# A nanobody against a pyrroloquinoline quinone biosynthesis protein

An isoleucine lies on a loop of the target, a bacterial pyrroloquinoline quinone biosynthesis protein, where both CDR1 and CDR2 of a designed nanobody reach it. All structures and binding effects here are computed predictions, and none has been measured.

Target: MKRNSDFMLRDIAGEVVLVPTGQATQQFNGLITLNEVAAFIWKNLDEAGTREQLVKMILDEFEVDQKTAEADVDGFINALKEHDMIVE

Starting nanobody: QVQLQESGGGLVQPGGSLRLSCAASGSITSFLSMGWYRQPPGKQREWVATINVFGGIRYADSVKGRFAISRDNAKNTVYLQMNDLKPEDTAVYYCNAERGKEESWGQGTQVTVSS

Co-folded model of the target and the binder:
């Protein structure tokens, strides 16, 4: 899986956001704020390529247990799919 | 069509707390953004807080540090925890959900902060 290239990552005034571009501007009216974990997953999504690698990376970066990391990754990936923000 | 229903409003003394709930009739993960607005007596509706599907949160300056927005996807519910309430927080509070260009609104719940 890979990030949809119509979303640009920016750091604006201490907030990490996705900026819709191209065709994404038809569905999204403005900036999409990401929390710390979501930003980390987005930044590493193409490199990780898989759910399992994302979970491993989360466990290495944050002080969370396996169950929490899996839930965060699954929730984020499902939201991206539902809103056409990743490609398989 | 997803329907939104607010609850938890009421009469409270200054310095008190209330927790508002916004229950959706369907999955809230289909909305990019959900939040709270309020309409004080005789004034225009104003934005209070927003939480998006990715956990991004924003607050109006007038409520920062006193209010906390959260969501529970399993219960299809968004919450607004209101602490240290002041008379100027008196308003009808509305839940809002956005999907692309579409918006859904609840019918509102009255919050009254008075001695």
């Amino acid at each position: 899986m890979k990030r949809n290239s119509d979303f640009m990552l920016r750091d604006i005034a201490g907030e990490v956001v996705l900026v819709p571009t191209g065709q994404a501007t038809q569905q999204f009216n403005g900036l999409i704020t990401l929390n710390e974990v979501a930003a980390f997953i987005w930044k590493n999504l193409d490199e990780a390529g898989t759910r399992e690698q994302l979970v491993k990376m989360i466990l290495d970066e944050f002080e969370v247990d396996q169950k929490t990391a899996e839930a965060d990754v699954d929730g984020f990936i499902n939201a991206l799919k539902e809103h056409d923000m990743i490609v398989e | 069509q997803v329907q939104l229903q607010e609850s938890g409003g009421g009469l409270v003394q200054p310095g008190g707390s209330l927790r508002l709930s916004c229950a959706a009739s369907g999955s809230i993960t289909s909305f990019l953004s959900m939040g709270w607005y309020r309409q004080p007596p005789g004034k225009q509706r104003e934005w209070v807080a927003t939480i998006n599907v990715f956990g991004g949160i924003r607050y109006a300056d007038s409520v920062k540090g006193r209010f906390a927005i959260s969501r529970d996807n399993a219960k299809n519910t968004v919450y607004l925890q209101m602490n240290d309430l002041k008379p100027e927080d008196t308003a009808v509070y509305y839940c809002n959900a956005e999907r692309g260009k579409e918006e859904s609104w609840g019918q509102g719940t009255q919050v009254t902060v008075s001695s």

Numbering runs sequentially along each chain and follows no antibody scheme. Every edit is in the binder, and each mutant is compared with the parent, the best design so far.

## The hydrophobic patch and its surroundings

Binder F54, in CDR2, packs against target I32, L34, F76, A79, L80 and M85. How would F54Y change engagement with the target?

Result: Predicted engagement weakens sharply, and no reliable pose emerges. The added hydroxyl probably finds neither room nor a partner among these nonpolar side chains.

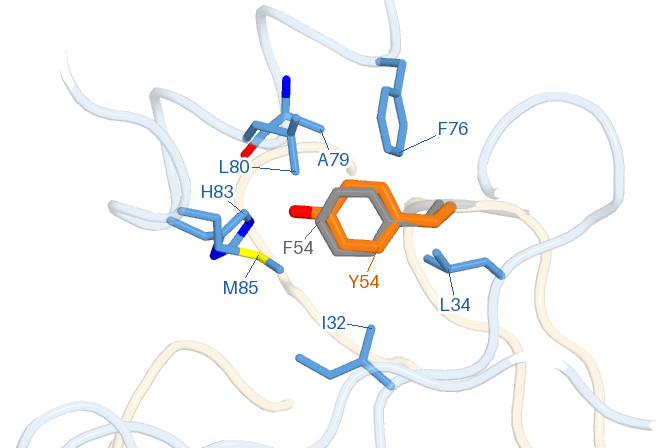
F54Y is shown near target I32, L34, F76 and M85, with the old side chain gray, the new one orange and the target's residues blue. These views use one predicted model apiece and draw its polar contacts as dashes; the text counts only contacts that most of the models share.

Binder S30, in CDR1, only grazes target E82 and H83. Does S30G make a better binder?

Result: No, it is predicted to be no different, and the parent stays. Glycine grazes the same residues, and binder F54 gains a backbone hydrogen bond to target N35. The serine hydroxyl appears dispensable.

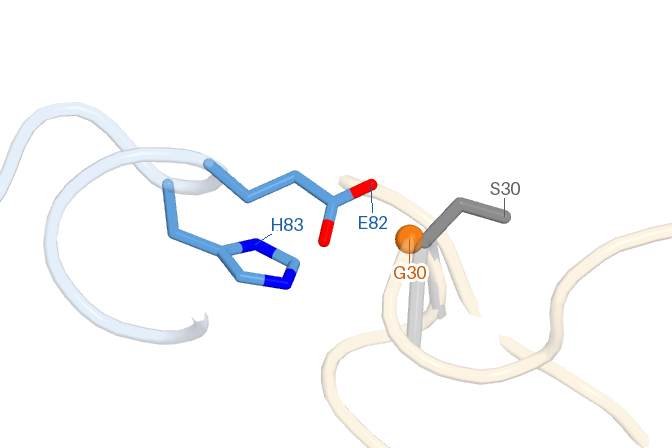
S30G is shown beside target E82 and H83.

Binder G55, in CDR2, makes marginal contact with target N35. Where does G55H stand relative to the parent?

Result: Ahead in predicted binding, so G55H is carried forward. Histidine also just brushes target N35, and the contacts do not explain the gain.

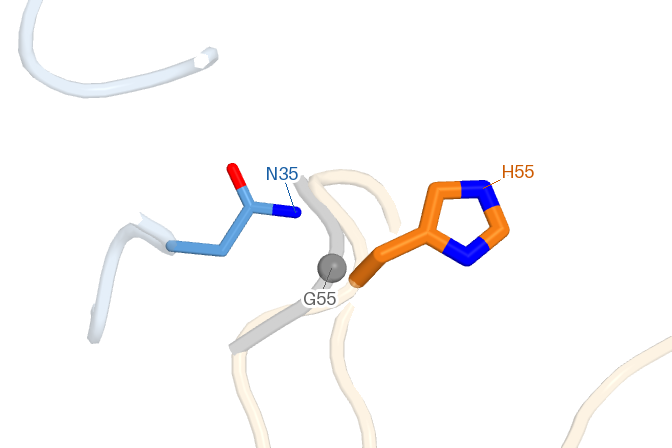
G55H is shown beside target N35.

Binder R99, in CDR3, has no lasting contact with the target. Does R99K leave binding unchanged?

Result: Yes, predicted binding is about the same, and arginine stays. Lysine keeps the positive charge and likewise finds no steady partner.

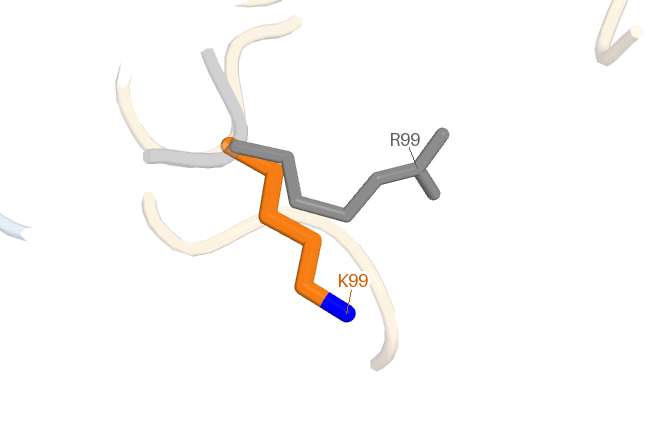
R99K is shown with no target residue close enough to draw.

Binder F54 still spans the patch around target L34, F76 and M85. Does F54V gain or lose affinity?

Result: It loses predicted affinity. Valine packs only against target F76, although binder G100 gains a backbone hydrogen bond with target Q27. Valine is suitably nonpolar but probably too short to fill the space.

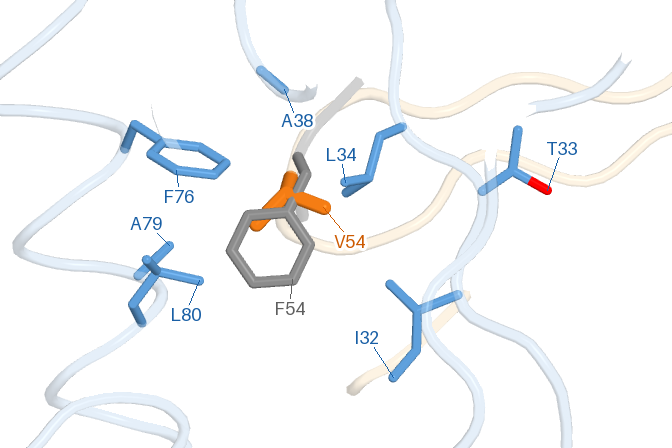
F54V is shown among target I32, L34, F76, A79 and L80.

## CDR1 and CDR3

Binder L32, in CDR1, rests against target F28 and I32. After L32F, does the binder attach better?

Result: No, it is predicted to attach less well. The ring keeps those contacts and reaches target H83, but binder T29 loses its hydrogen bond to target E82. The extra bulk may push CDR1 out of position.

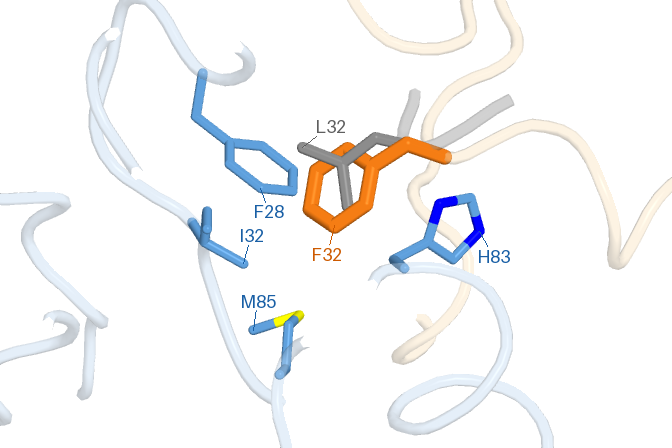
L32F is shown with target F28, I32, H83 and M85.

Binder K101, in CDR3, lies against target N29. How would K101R change engagement?

Result: Modelled engagement is about the same, and lysine stays. Arginine hydrogen-bonds to the backbone of target T25, while binder G100 loses its backbone hydrogen bond to target N29. The gain and loss may cancel.

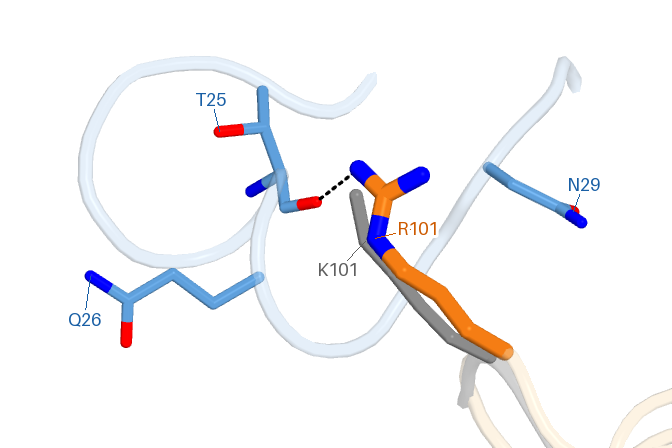
K101R is shown near target T25, Q26 and N29.

Binder T29, in CDR1, hydrogen-bonds to target E82 and, through a backbone bond, to H83. Does T29S make a better binder?

Result: No, a worse one by prediction. Serine only skims both residues, and the bond from binder G100 to target N29 also goes. Both side chains carry a hydroxyl, so threonine's methyl group may be what holds it in a bonding position.

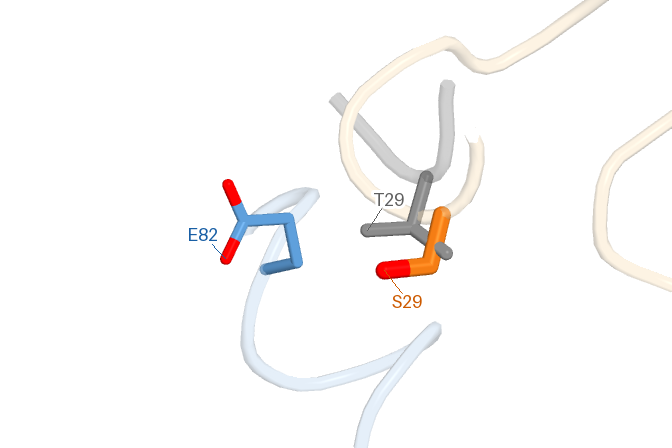
T29S is shown beside target E82.

Binder S30 sits at the edge of target E82 and H83. Where does S30I stand against the parent?

Result: Far behind in predicted binding, with no dependable pose. Since serine and glycine both fit, a bulky, branched side chain probably crowds this polar edge or distorts the loop.

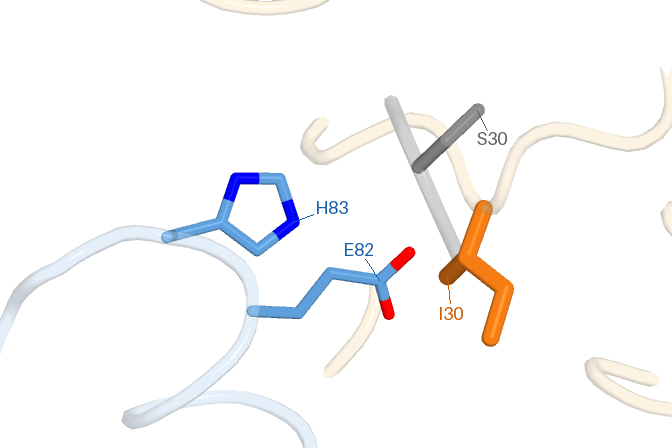
S30I is laid onto the parent's pose beside target E82 and H83.

Binder E98, in CDR3, makes no steady contact with the target. Does E98K leave binding unchanged?

Result: No, predicted binding goes down. Lysine finds no partner either, and binder G100 loses its backbone bond to target N29. Reversing the charge near binder R99 and K101 may unsettle CDR3, an indirect effect at most.

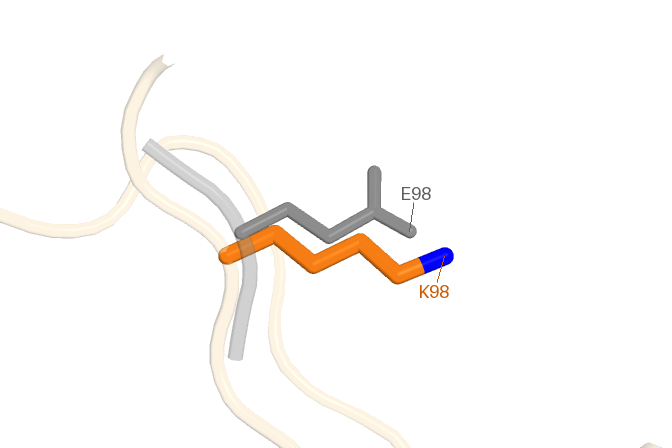
E98K is shown with no target residue within drawing range.

Binder L32 contacts target F28 and I32. Does L32I gain or lose affinity?

Result: It gains predicted affinity and becomes the parent, now G55H/L32I. Isoleucine keeps both contacts and adds target H83, while binder K101 gains a hydrogen bond to the backbone of target T25. Phenylalanine also reached H83, so the advantage probably lies in doing so with a compact shape that spares binder T29's bond.

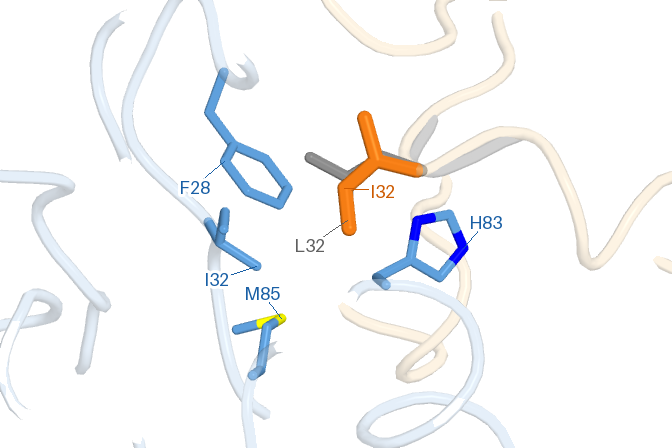
L32I is shown with target F28, I32, H83 and M85.

## CDR2 along the target's loop

Binder G56, in CDR2, lightly touches target T33. After G56S, does the binder attach better?

Result: No, the modelled attachment is weaker. Serine packs against target T33, but binder K101 loses a hydrogen bond to target N29. Even a small side chain here may shift how the nanobody sits.

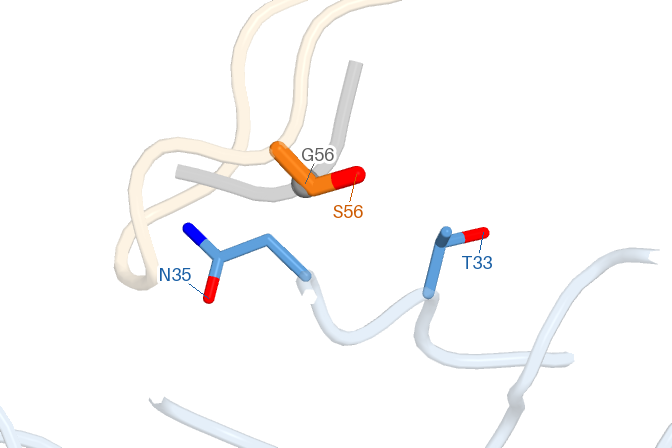
G56S is shown near target T33 and N35.

Binder G56 remains just within reach of target T33. How would G56Y change engagement?

Result: It weakens predicted engagement. Tyrosine packs against target T33 and hydrogen-bonds to target E15, and binder F54 gains a backbone bond to target N35. Yet binder K101 again loses its bond to target N29. Glycine's flexibility or close approach seems worth more than the added contacts.

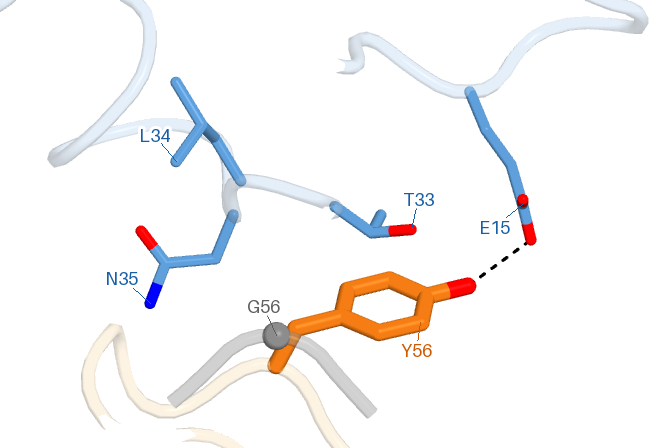
G56Y is shown with target E15, T33, L34 and N35.

Binder N52, in CDR2, hydrogen-bonds to the backbone of target T33. Does N52Y make a better binder?

Result: Yes, it is predicted to, and the parent becomes G55H/L32I/N52Y. Tyrosine trades that bond for packing against target I32 and T33. Binder F54 and G56 form backbone-to-backbone hydrogen bonds with target N35 and T33, respectively. Binder H55 now packs against target N35, while binder V53 leaves target A79. The ring appears to reseat CDR2 so that the two backbones can pair.

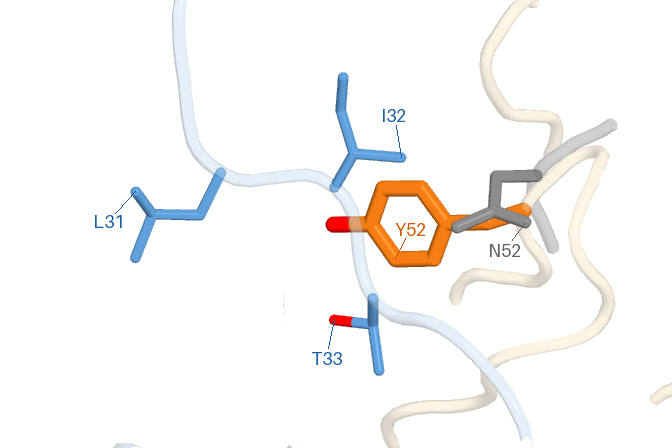
N52Y is shown with target L31, I32 and T33.

## Across the binder's loops

Binder R99 still has no steady partner on the target. Where does R99K stand relative to this parent?

Result: Level in predicted binding, so arginine stays. Lysine again makes no lasting contact, and either positive residue seems to serve.

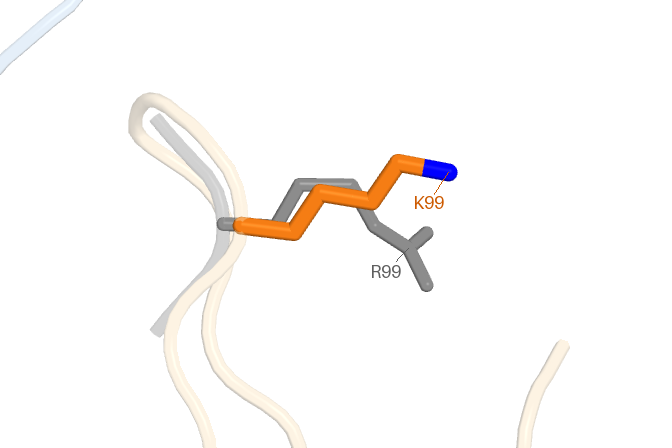
R99K is shown with no target residue near enough to appear.

Binder I32 packs against target F28, I32 and H83. Does I32N leave binding unchanged?

Result: No, predicted binding falls steeply, and the model settles on no trustworthy pose. Asparagine is not much smaller, but burying its polar amide against a largely nonpolar surface is probably costly.

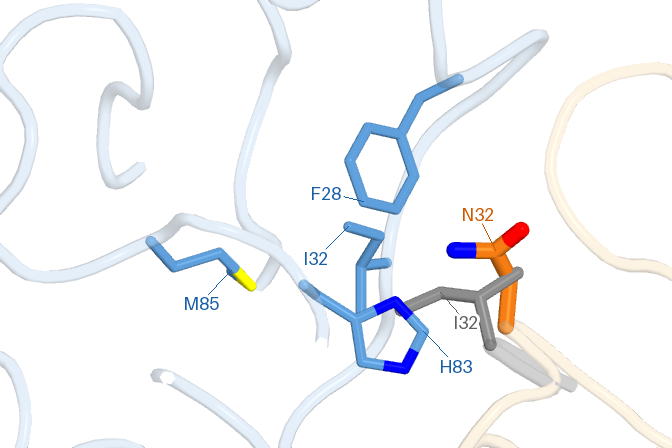
The binder's I32N is shown with target F28, I32, H83 and M85.

Binder F54 fills the hydrophobic patch and pairs its backbone with target N35. Does F54H gain or lose affinity?

Result: It loses a great deal of predicted affinity and has no reliable pose. Histidine is aromatic, but smaller and polar. As with tyrosine, the patch seems to reject a ring that needs hydrogen-bond partners.

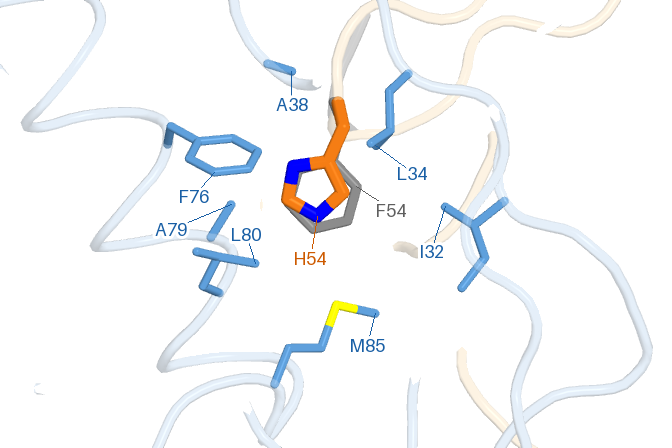
F54H is laid onto the parent's pose among target I32, L34, F76, L80 and M85.

Binder Y52 lies against target I32 and T33. After Y52L, does the binder attach better?

Result: No, it is predicted to attach far less well, with no convincing pose. Leucine offers neither asparagine's hydrogen bond nor tyrosine's broad, flat ring, which suggests that nonpolar bulk alone is not enough.

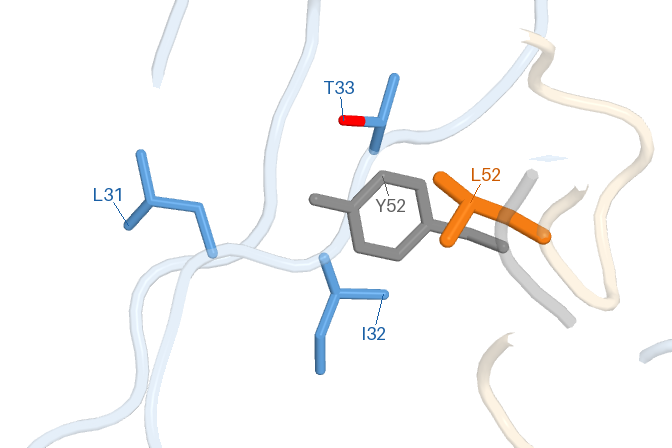
Y52L is shown with target L31, I32 and T33.

Binder G56 now shares a backbone-to-backbone hydrogen bond with target T33. How would G56S change engagement in this parent?

Result: Predicted engagement weakens drastically, and no pose can be trusted. The edit costs more than it did earlier, probably because the paired backbones leave little room or freedom for a side chain.

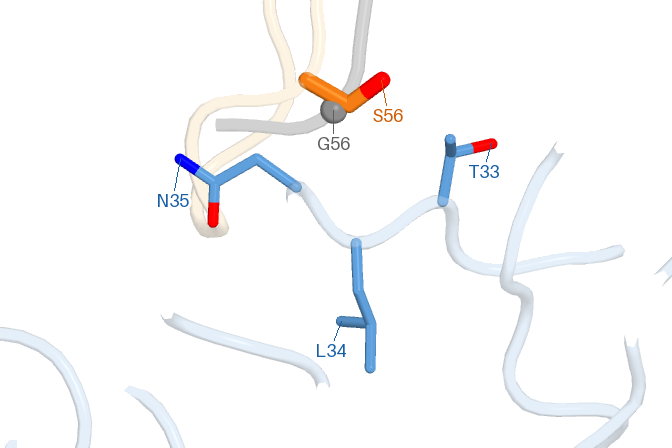
G56S is shown with target T33, L34 and N35.

## The whole interface

The best design is G55H/L32I/N52Y. It is predicted to bind far better than the starting nanobody, and its interface is modelled with confidence.

Final nanobody: QVQLQESGGGLVQPGGSLRLSCAASGSITSFISMGWYRQPPGKQREWVATIYVFHGIRYADSVKGRFAISRDNAKNTVYLQMNDLKPEDTAVYYCNAERGKEESWGQGTQVTVSS

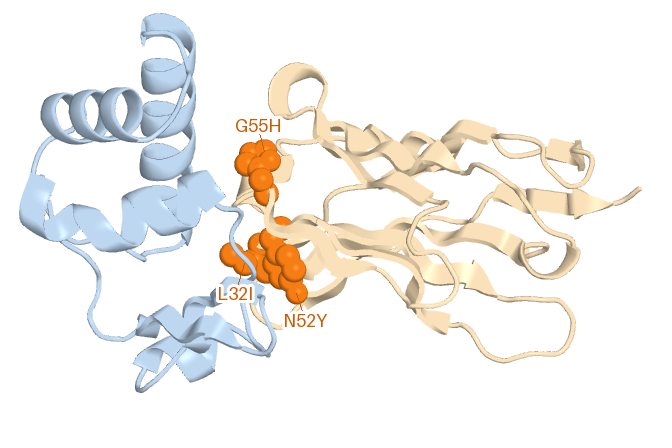
The final complex is shown with the target pale blue, the binder pale orange and the side chains that differ from the start as orange spheres.

The predictions favor a large, wholly nonpolar ring at binder position 54, with phenylalanine filling the patch of target I32, L34, F76, A79, L80 and M85. They favor a compact hydrophobic residue at binder 32, with isoleucine the best tried against target F28, I32 and H83. In CDR2, tyrosine at 52 covers target I32 and T33, histidine at 55 lies against target N35, and glycine at 56 allows backbone pairing with target T33.

Polar contacts surround this core. Binder T29 bonds to target E82 and H83, and binder K101 reaches target T25, Q26 and N29. Binder R58, never varied, forms a salt bridge with target E15. Lysine and arginine fare alike at binder 99 and 101, as do serine and glycine at 30.

Within the binder, the predictions argue against polar groups at 32 or 54, a short side chain at 54, added bulk at 30 or 32, and replacing the glycine at 56. They also disfavor leucine at 52, serine at 29 and a charge reversal at 98.